The target is a DUF3006 domain-containing protein from Eubacteriales, possibly just one domain of it: MLIVDRFEEDKAVIFDDEKQIILDRDKLSPFVKEGDAVILSDSGVYVPDKAKTEQMRNDNLSLLQKILNK

The starting binder is a nanobody of 118 residues: QVQLQESGGGLVQAGGSLRLSCTTSGFTLLILTLSWFRQAPGEEREFVGRITTSNGAIRYADSVKGRFTISRDNAKNTFYLQMNSLKTEDTAVYYCAAKTVLTPPLYWGQGTQVTVSS

The predicted pose of the binder on its target:
């Protein structure tokens, strides 16, 4: 899963788990925000993956709830 | 918000040891993982190691396995990297990073310089 960590100048810094990946900003849709999960579209541009972003958030909340309930 | 501050960097001879500290503050209960990354000049940030707060699981990059040890003192909100058998290749700015339940991206500290001389 590719997650946008930050934008720096004309670059996007992305993490695939432990691996840093740097892409030119124009390889990503202008709608992509820091913290978004992204997916490569058929046009060759990375676009926001809102479903995966929401799934990641729900998984994190479930883990937090487990920590609080132990 | 989570804030992170690294310390303990410095100049050390090859074969020597150094212990880095990362003090966390803010909503620290929301932290899911704490990681160390490092960056040499002209290179991308490289993963060093991570601890998962829920189960204490620790993972190291192959390049440091057996030489570096991660530990944590929850009472002090402090996350440590013990670096032994240092090599010149370990020279870098070392960053701590936190992943929280609330937000990707990662929260980053400002970094601490480690320089290993031969």
């Amino acid at each position: 899963m590719l997650i946008v960590d930050r934008f720096e100048e004309d670059k996007a810094v992305i993490f695939d788990d432990e691996k840093q990946i740097i892409l030119d900003r124009d390889k990503l849709s202008p709608f992509v925000k820091e913290g978004d999960a992204v997916i490569l579209s058929d046009s060759g541009v990375y676009v926001p993956d809102k479903a995966k972003t929401e799934q990641m958030r729900n998984d994190n909340l479930s883990l937090l709830q487990k920590i609080l309930n132990k | 918000q989570v804030q992170l501050q690294e310390s303990g960097g410095g100049l050390v001879q090859a074969g020597g040891s150094l212990r880095l500290s990362c003090t966390t503050s803010g909503f620290t209960l929301l932290i899911l993982t704490l990681s160390w990354f490092r960056q040499a000049p002209g290179e991308e940030r490289e993963f060093v190691g991570r601890i998962t707060t829920s189960n204490g699981a620790i993972r190291y990059a192959d390049s440091v396995k057996g030489r570096f040890t991660i530990s944590r003192d929850n009472a002090k909100n402090t996350f440590y990297l013990q670096m032994n058998s240092l090599k010149t290749e370990d020279t870098a700015v070392y960053y701590c990073a936190a992943k929280t339940v609330l937000t990707p991206p990662l929260y980053w500290g400002q970094g601490t310089q480690v320089t290993v001389s031969s």

The site has two main parts. A helical stretch of the target offers M56, N60, L63, L64 and I67, a mostly hydrophobic surface. Its strands and loops offer the aromatic F15 and the acidic D5, D17 and E18. Residues are numbered sequentially along each chain, with no antibody numbering scheme. Every structure and every verdict on binding here comes from computation, not measurement.

The first variant is S54R/V101L/L106D. In the starting binder, S54 in CDR2 rests against the target's I67. In CDR3, V101 sits on the target's N60, L61 and L64, and the backbone of L106 hydrogen-bonds to the target's D5. The prediction is that binding is down. The model cannot place this variant reliably, so its contacts are unknown, though an aspartate next to the target's D5 could be repelled.

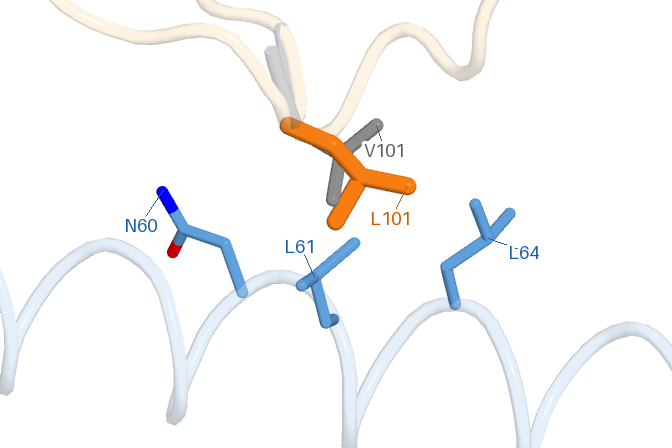
V101L, laid onto the earlier pose, with the old side chain in gray, the new one in orange and the target's N60, L61 and L64 in blue. Here and below, any dashes link polar atoms that lie close in one sampled model; the description keeps to bonds found in a majority of the models.

R50I/V101Y/L102E also begins from the starting design. The binder's R50 forms salt bridges with the target's D17 and E18, V101 lies on the helix, and L102 has no stable contact. Under these substitutions, predicted binding is worse. No dependable pose emerges, but removing the salt bridges is a plausible cost.

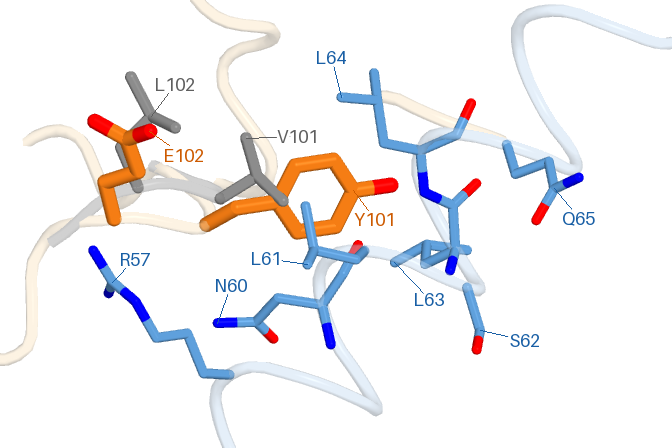
V101Y and L102E, laid onto the earlier pose, beside target residues including N60, L61 and L64.

T103R changes a CDR3 residue that has no lasting contact with the target. With it, the binder is predicted to bind more tightly, and this becomes the best design so far. The arginine makes no lasting contact either, so the contacts do not explain the gain.

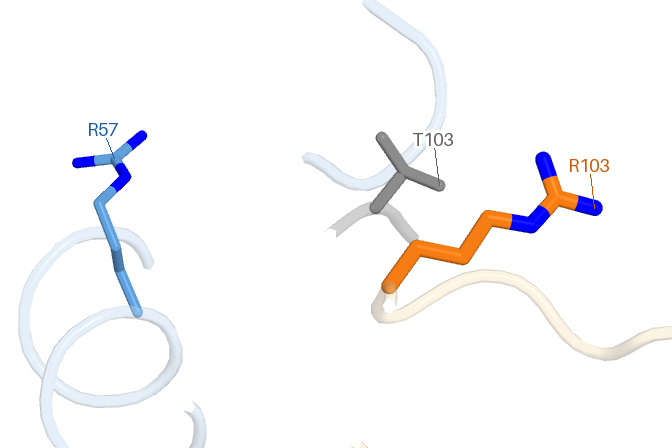
T103R, shown with the target's R57.

L30S/R50H/L106F is built on that design, where the binder's L30 leans on the target's L64 and I67, R50 pairs with the acidic loop, and L106 makes its backbone bond. Modelled binding suffers badly. Without a trustworthy pose the blame cannot be divided, although both a hydrophobic side chain and a dependable positive charge are gone.

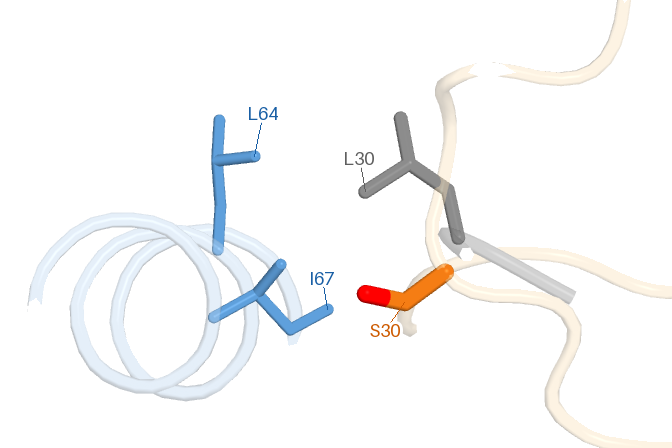
L30S, laid onto the earlier pose, near the target's L64 and I67.

In L32K/T53V/L106F, the binder's old L32 touches the target's L63, its T53 has no regular partner, and its L106 holds the target's D5 through the backbone. The computed call is that binding is sharply up, and all three substitutions join the best design so far.

K32 still lies against the target's L63 and adds a hydrogen bond to N60, as suits a long carbon chain with a polar tip. V53 finds no partner. F106 keeps the backbone bond and lays its ring against the target's D5 and F15. Either new interaction could help, and this variant alone cannot separate them.

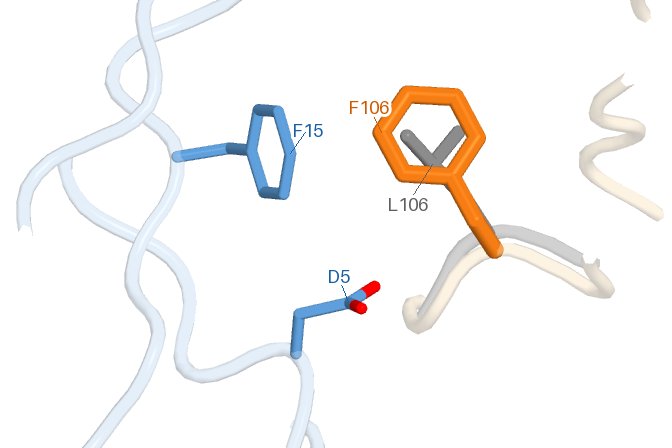
L106F, with the target's D5 and F15.

L29S/P104F/P105S replaces a leucine that grazes the target's I67, along with two CDR3 prolines. P104 sits on the target's G35 and M56, and P105 on its D5 and G35. Predicted binding is about the same, so the substitutions are not kept. S29 still grazes I67, and F104 spreads over the target's I3, T53, M56 and R57. S105 makes only faint contacts, and the binder's F106 stops pressing on D5. Gains at one position may offset losses at the next.

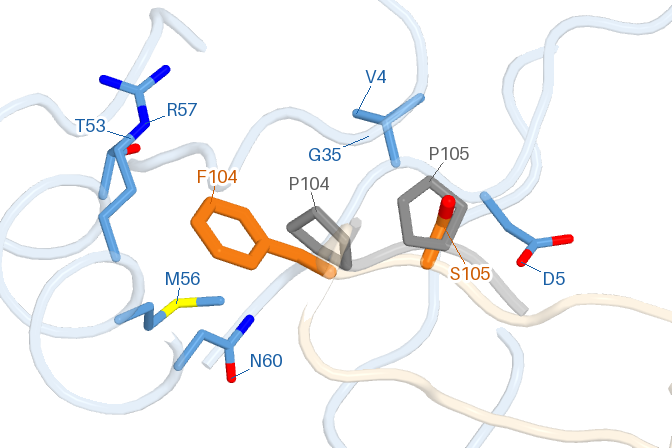
P104F and P105S, among target residues including D5, G35, M56 and R57.

R59E reverses the charge of a CDR2 arginine that lies against the target's E18 and forms a salt bridge with it. The binder is now expected to bind far less tightly. E59 has no stable contact, probably because an attraction to E18 has become a repulsion.

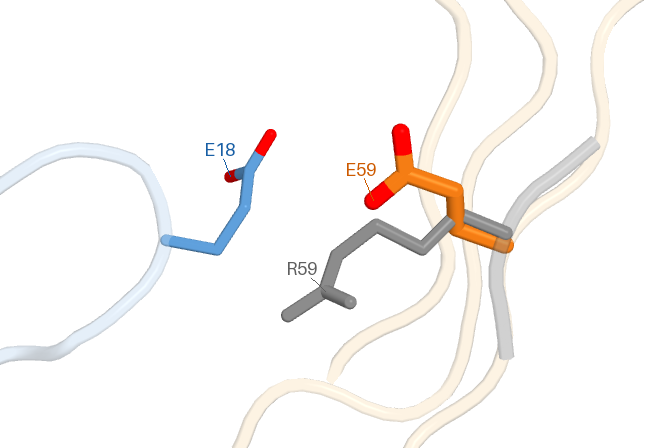
R59E, with the target's E18.

R59K/K99L/V101L alters that same arginine, a lysine that brushes the target's I3, and the valine now seated on the target's N60, L63 and L64. Predicted binding suffers heavily, and there is no reliable pose to inspect. V101L has appeared in two losing variants, which hints that leucine fits poorly here, but it had company both times.

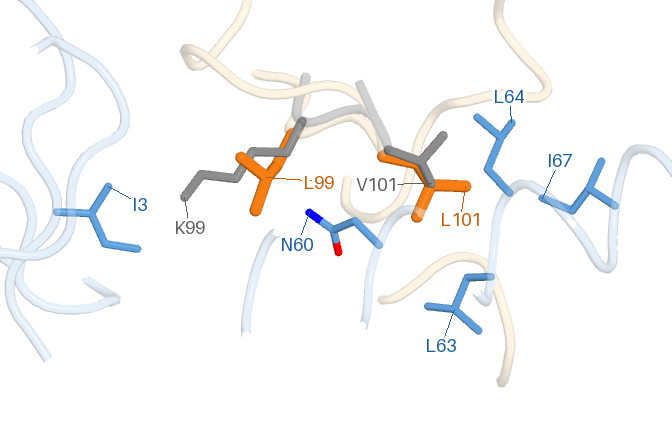
V101L and K99L, with target residues including I3, N60, L63 and L64.

Next is L30G/T100S/P104L. The binder's L30 rests on the target's I67, T100 skims its N60, and P104 covers its G35 and M56. The prediction puts binding far down. G30 only skims I67, S100 behaves much like the threonine, and the ring of F106 loses contact with the target's D5. L104 reaches the same target residues that F104 did. Losing the leucine at position 30 is one plausible cause, though it is not isolated.

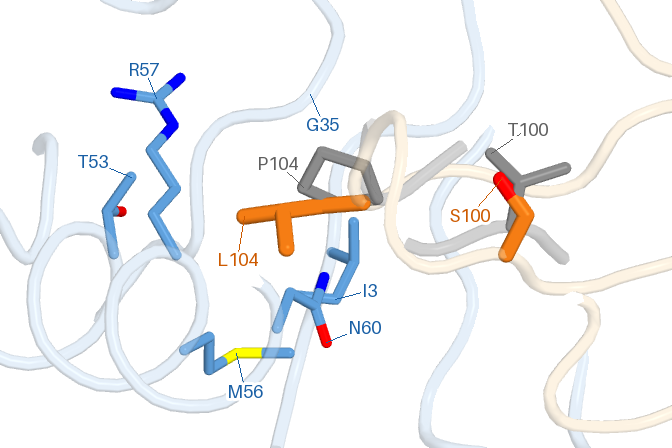
P104L and T100S, with the target's I3, G35, T53, M56, R57 and N60.

N55D puts a charge on a CDR2 residue with no consistent target contact. Under N55D, computed binding is essentially unaffected, and the substitution is not carried forward. The aspartate also stays clear of the target, which fits the result, although the binder's V101 loses its contact with the target's N60.

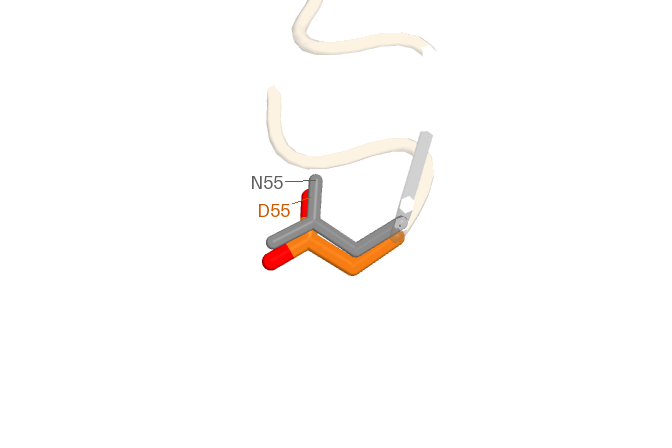
N55D, with no target residue near enough to draw.

K32T/V101Q/P105Q changes the lysine that bonds to the target's N60, the valine on the helix, and the proline over the target's D5 and G35. With this trio, the modelled binder holds on far less tightly. T32 has no steady partner, and Q101 retains only the target's L63. Q105 keeps the proline's partners, though F106 no longer presses on D5. A loosened grip on the helix seems a likely contributor.

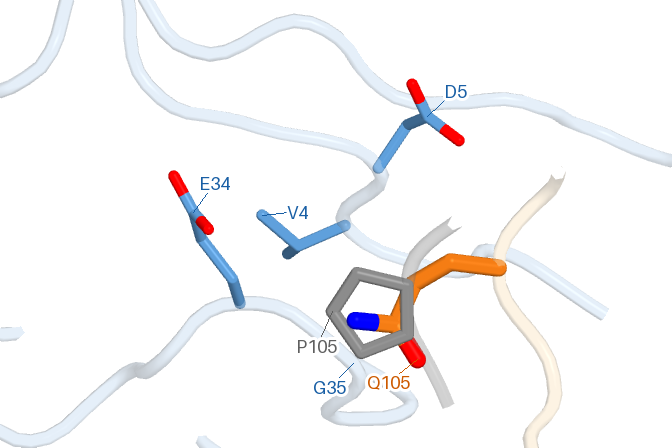
P105Q, with the target's V4, D5, E34 and G35.

R50F/R59S/F106T replaces both arginines facing the target's acidic loop and the ring that meets its D5 and F15. Binding suffers greatly in the prediction. The model settles on no convincing pose, but none of the new side chains can form a salt bridge, which probably matters.

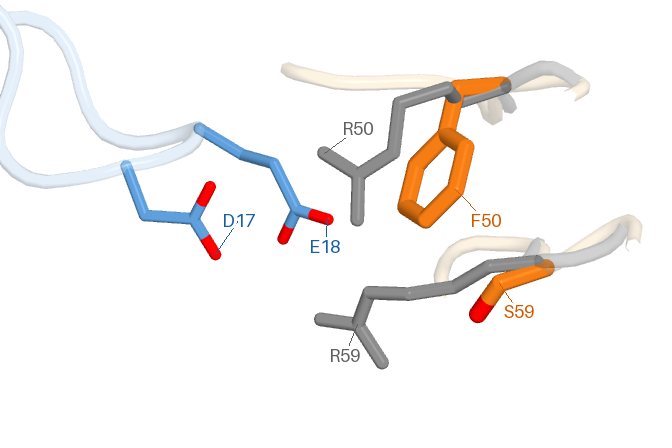
R50F and R59S, laid onto the earlier pose, by the target's D17 and E18.

L29F enlarges a CDR1 residue that only just reaches the target's I67. The computed call is that binding is about flat, so leucine stays. The ring makes fuller contact with I67, while the binder's V101 loses touch with the target's N60. Extra contact here seems to buy little.

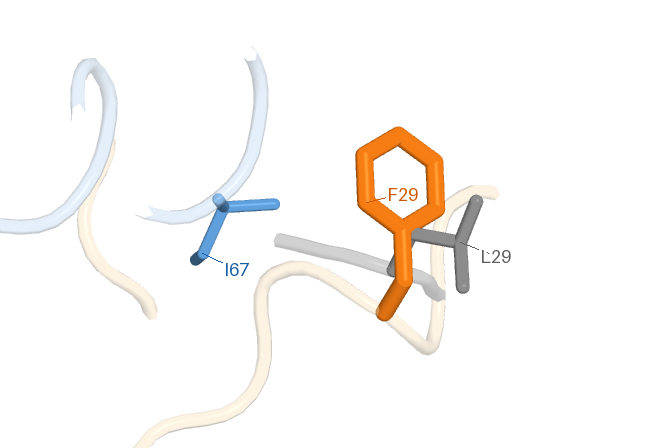
L29F, with the target's I67.

R50D swaps the arginine that bridges to the target's D17 and E18 for an aspartate. Under this single substitution, predicted binding is far worse. No pose can be trusted, but the chemistry suggests a reason: a short acidic side chain would lose the salt bridges and face an acidic loop.

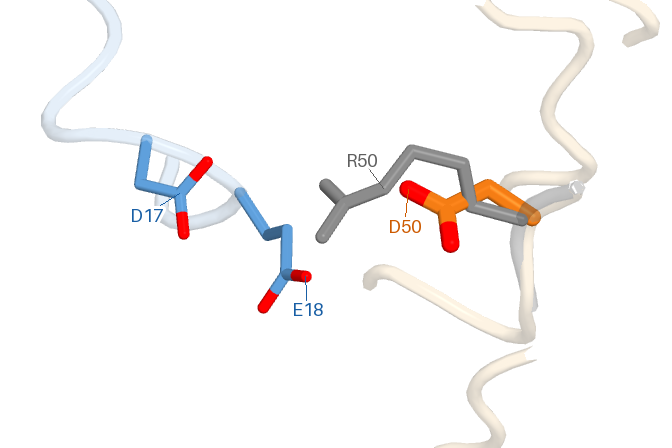
R50D, laid onto the earlier pose, by the target's D17 and E18.

V101T exchanges a methyl group for a hydroxyl on the residue nestled against the target's N60, L63 and L64. With V101T, the binder is predicted to bind much less tightly and cannot be placed with confidence. Threonine is almost the same shape as valine, so polarity is the likely problem. Together with the earlier leucine, tyrosine and glutamine variants, this suggests a spot suited to something both compact and nonpolar.

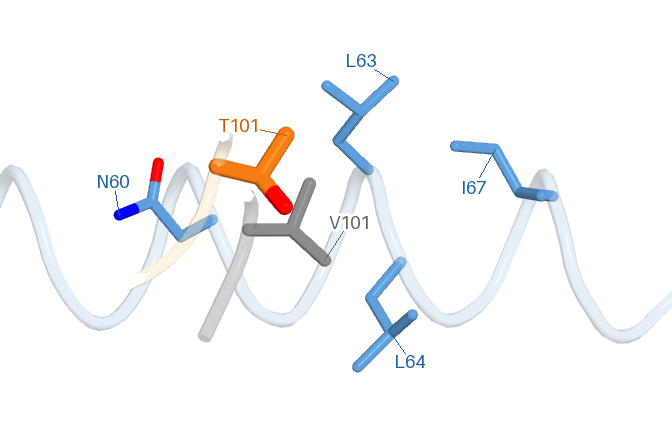
V101T, with the target's N60, L63, L64 and I67.

P105G removes the proline ring that lies on the target's D5 and G35. Modelled binding suffers severely. Glycine scarcely reaches D5, and the neighbouring F106 stops pressing on it too. Serine lost similar contacts without a net penalty, so either the accompanying substitutions compensated there or glycine's flexibility carries a cost of its own.

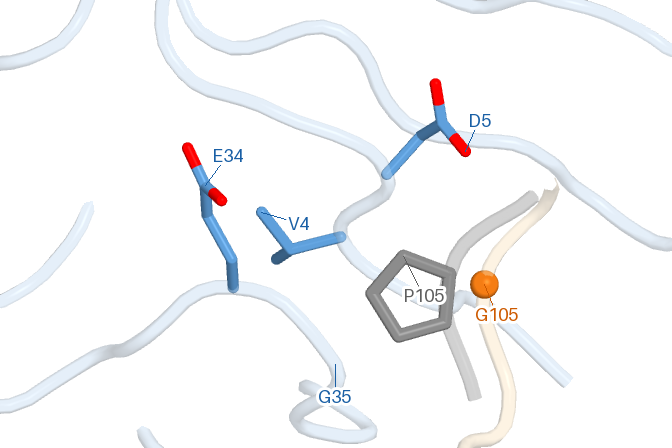
P105G, with the target's V4, D5, E34 and G35.

R59K/P105A/F106Q changes an arginine paired with the target's E18, that same proline, and the phenylalanine on the target's D5 and F15. The prediction has binding steeply down. K59 preserves the salt bridge, whereas A105 loses the target's G35 and Q106 keeps only the backbone bond to D5. The contacts point toward the CDR3 substitutions, without clearing the lysine.

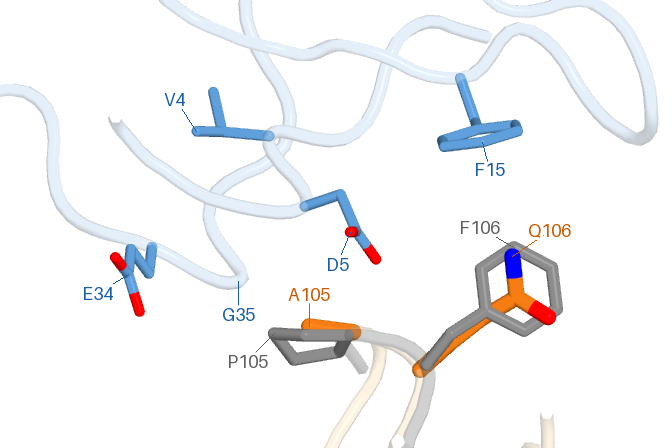
P105A and F106Q, with target residues including D5, F15 and G35.

F106L puts the starting leucine back in place of the ring on the target's D5 and F15, leaving the binder's K32 and V53 as they are. Under F106L, computed binding is far worse, with no reliable pose. This isolates position 106 and shows that the design's predicted strength depends on the phenylalanine, probably because it reaches the target's F15 as leucine did not in earlier poses.

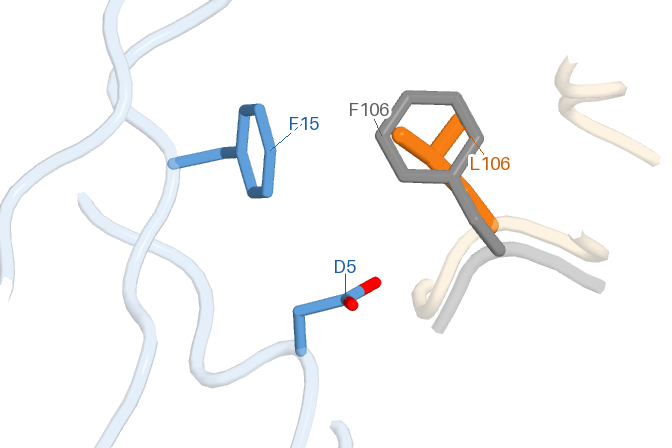
F106L, with the target's D5 and F15.

The best design overall carries L32K/T53V/T103R/L106F. It is predicted to bind far better than the start, and its modelled interface is moderately confident.

Its sequence is: QVQLQESGGGLVQAGGSLRLSCTTSGFTLLIKTLSWFRQAPGEEREFVGRITVSNGAIRYADSVKGRFTISRDNAKNTFYLQMNSLKTEDTAVYYCAAKTVLRPPFYWGQGTQVTVSS

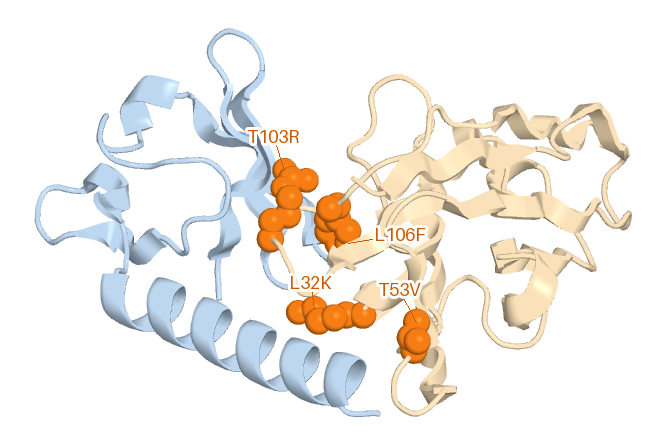
The whole final complex, with the target in pale blue, the binder in pale orange and the side chains that differ from the start as orange spheres.

Against the target's D17 and E18, the predictions favor positive charge, supplied by arginines at binder positions 50 and 59. Around the target's D5 and F15, they favor an aromatic ring at binder position 106 with a proline before it, flanked by the framework's F37 and W108. On the target's helix, they favor a compact, nonpolar valine at binder position 101. The best design also has L30 and K32 on that helix, though neither is tested alone, and its R103 helps for reasons the contacts do not reveal.

The clearest things to avoid in the binder are an acid at 50 or 59, a polar side chain at 101, glycine at 105 and loss of the ring at 106. Positions 29 and 55 tolerate the substitutions tried, with no predicted gain.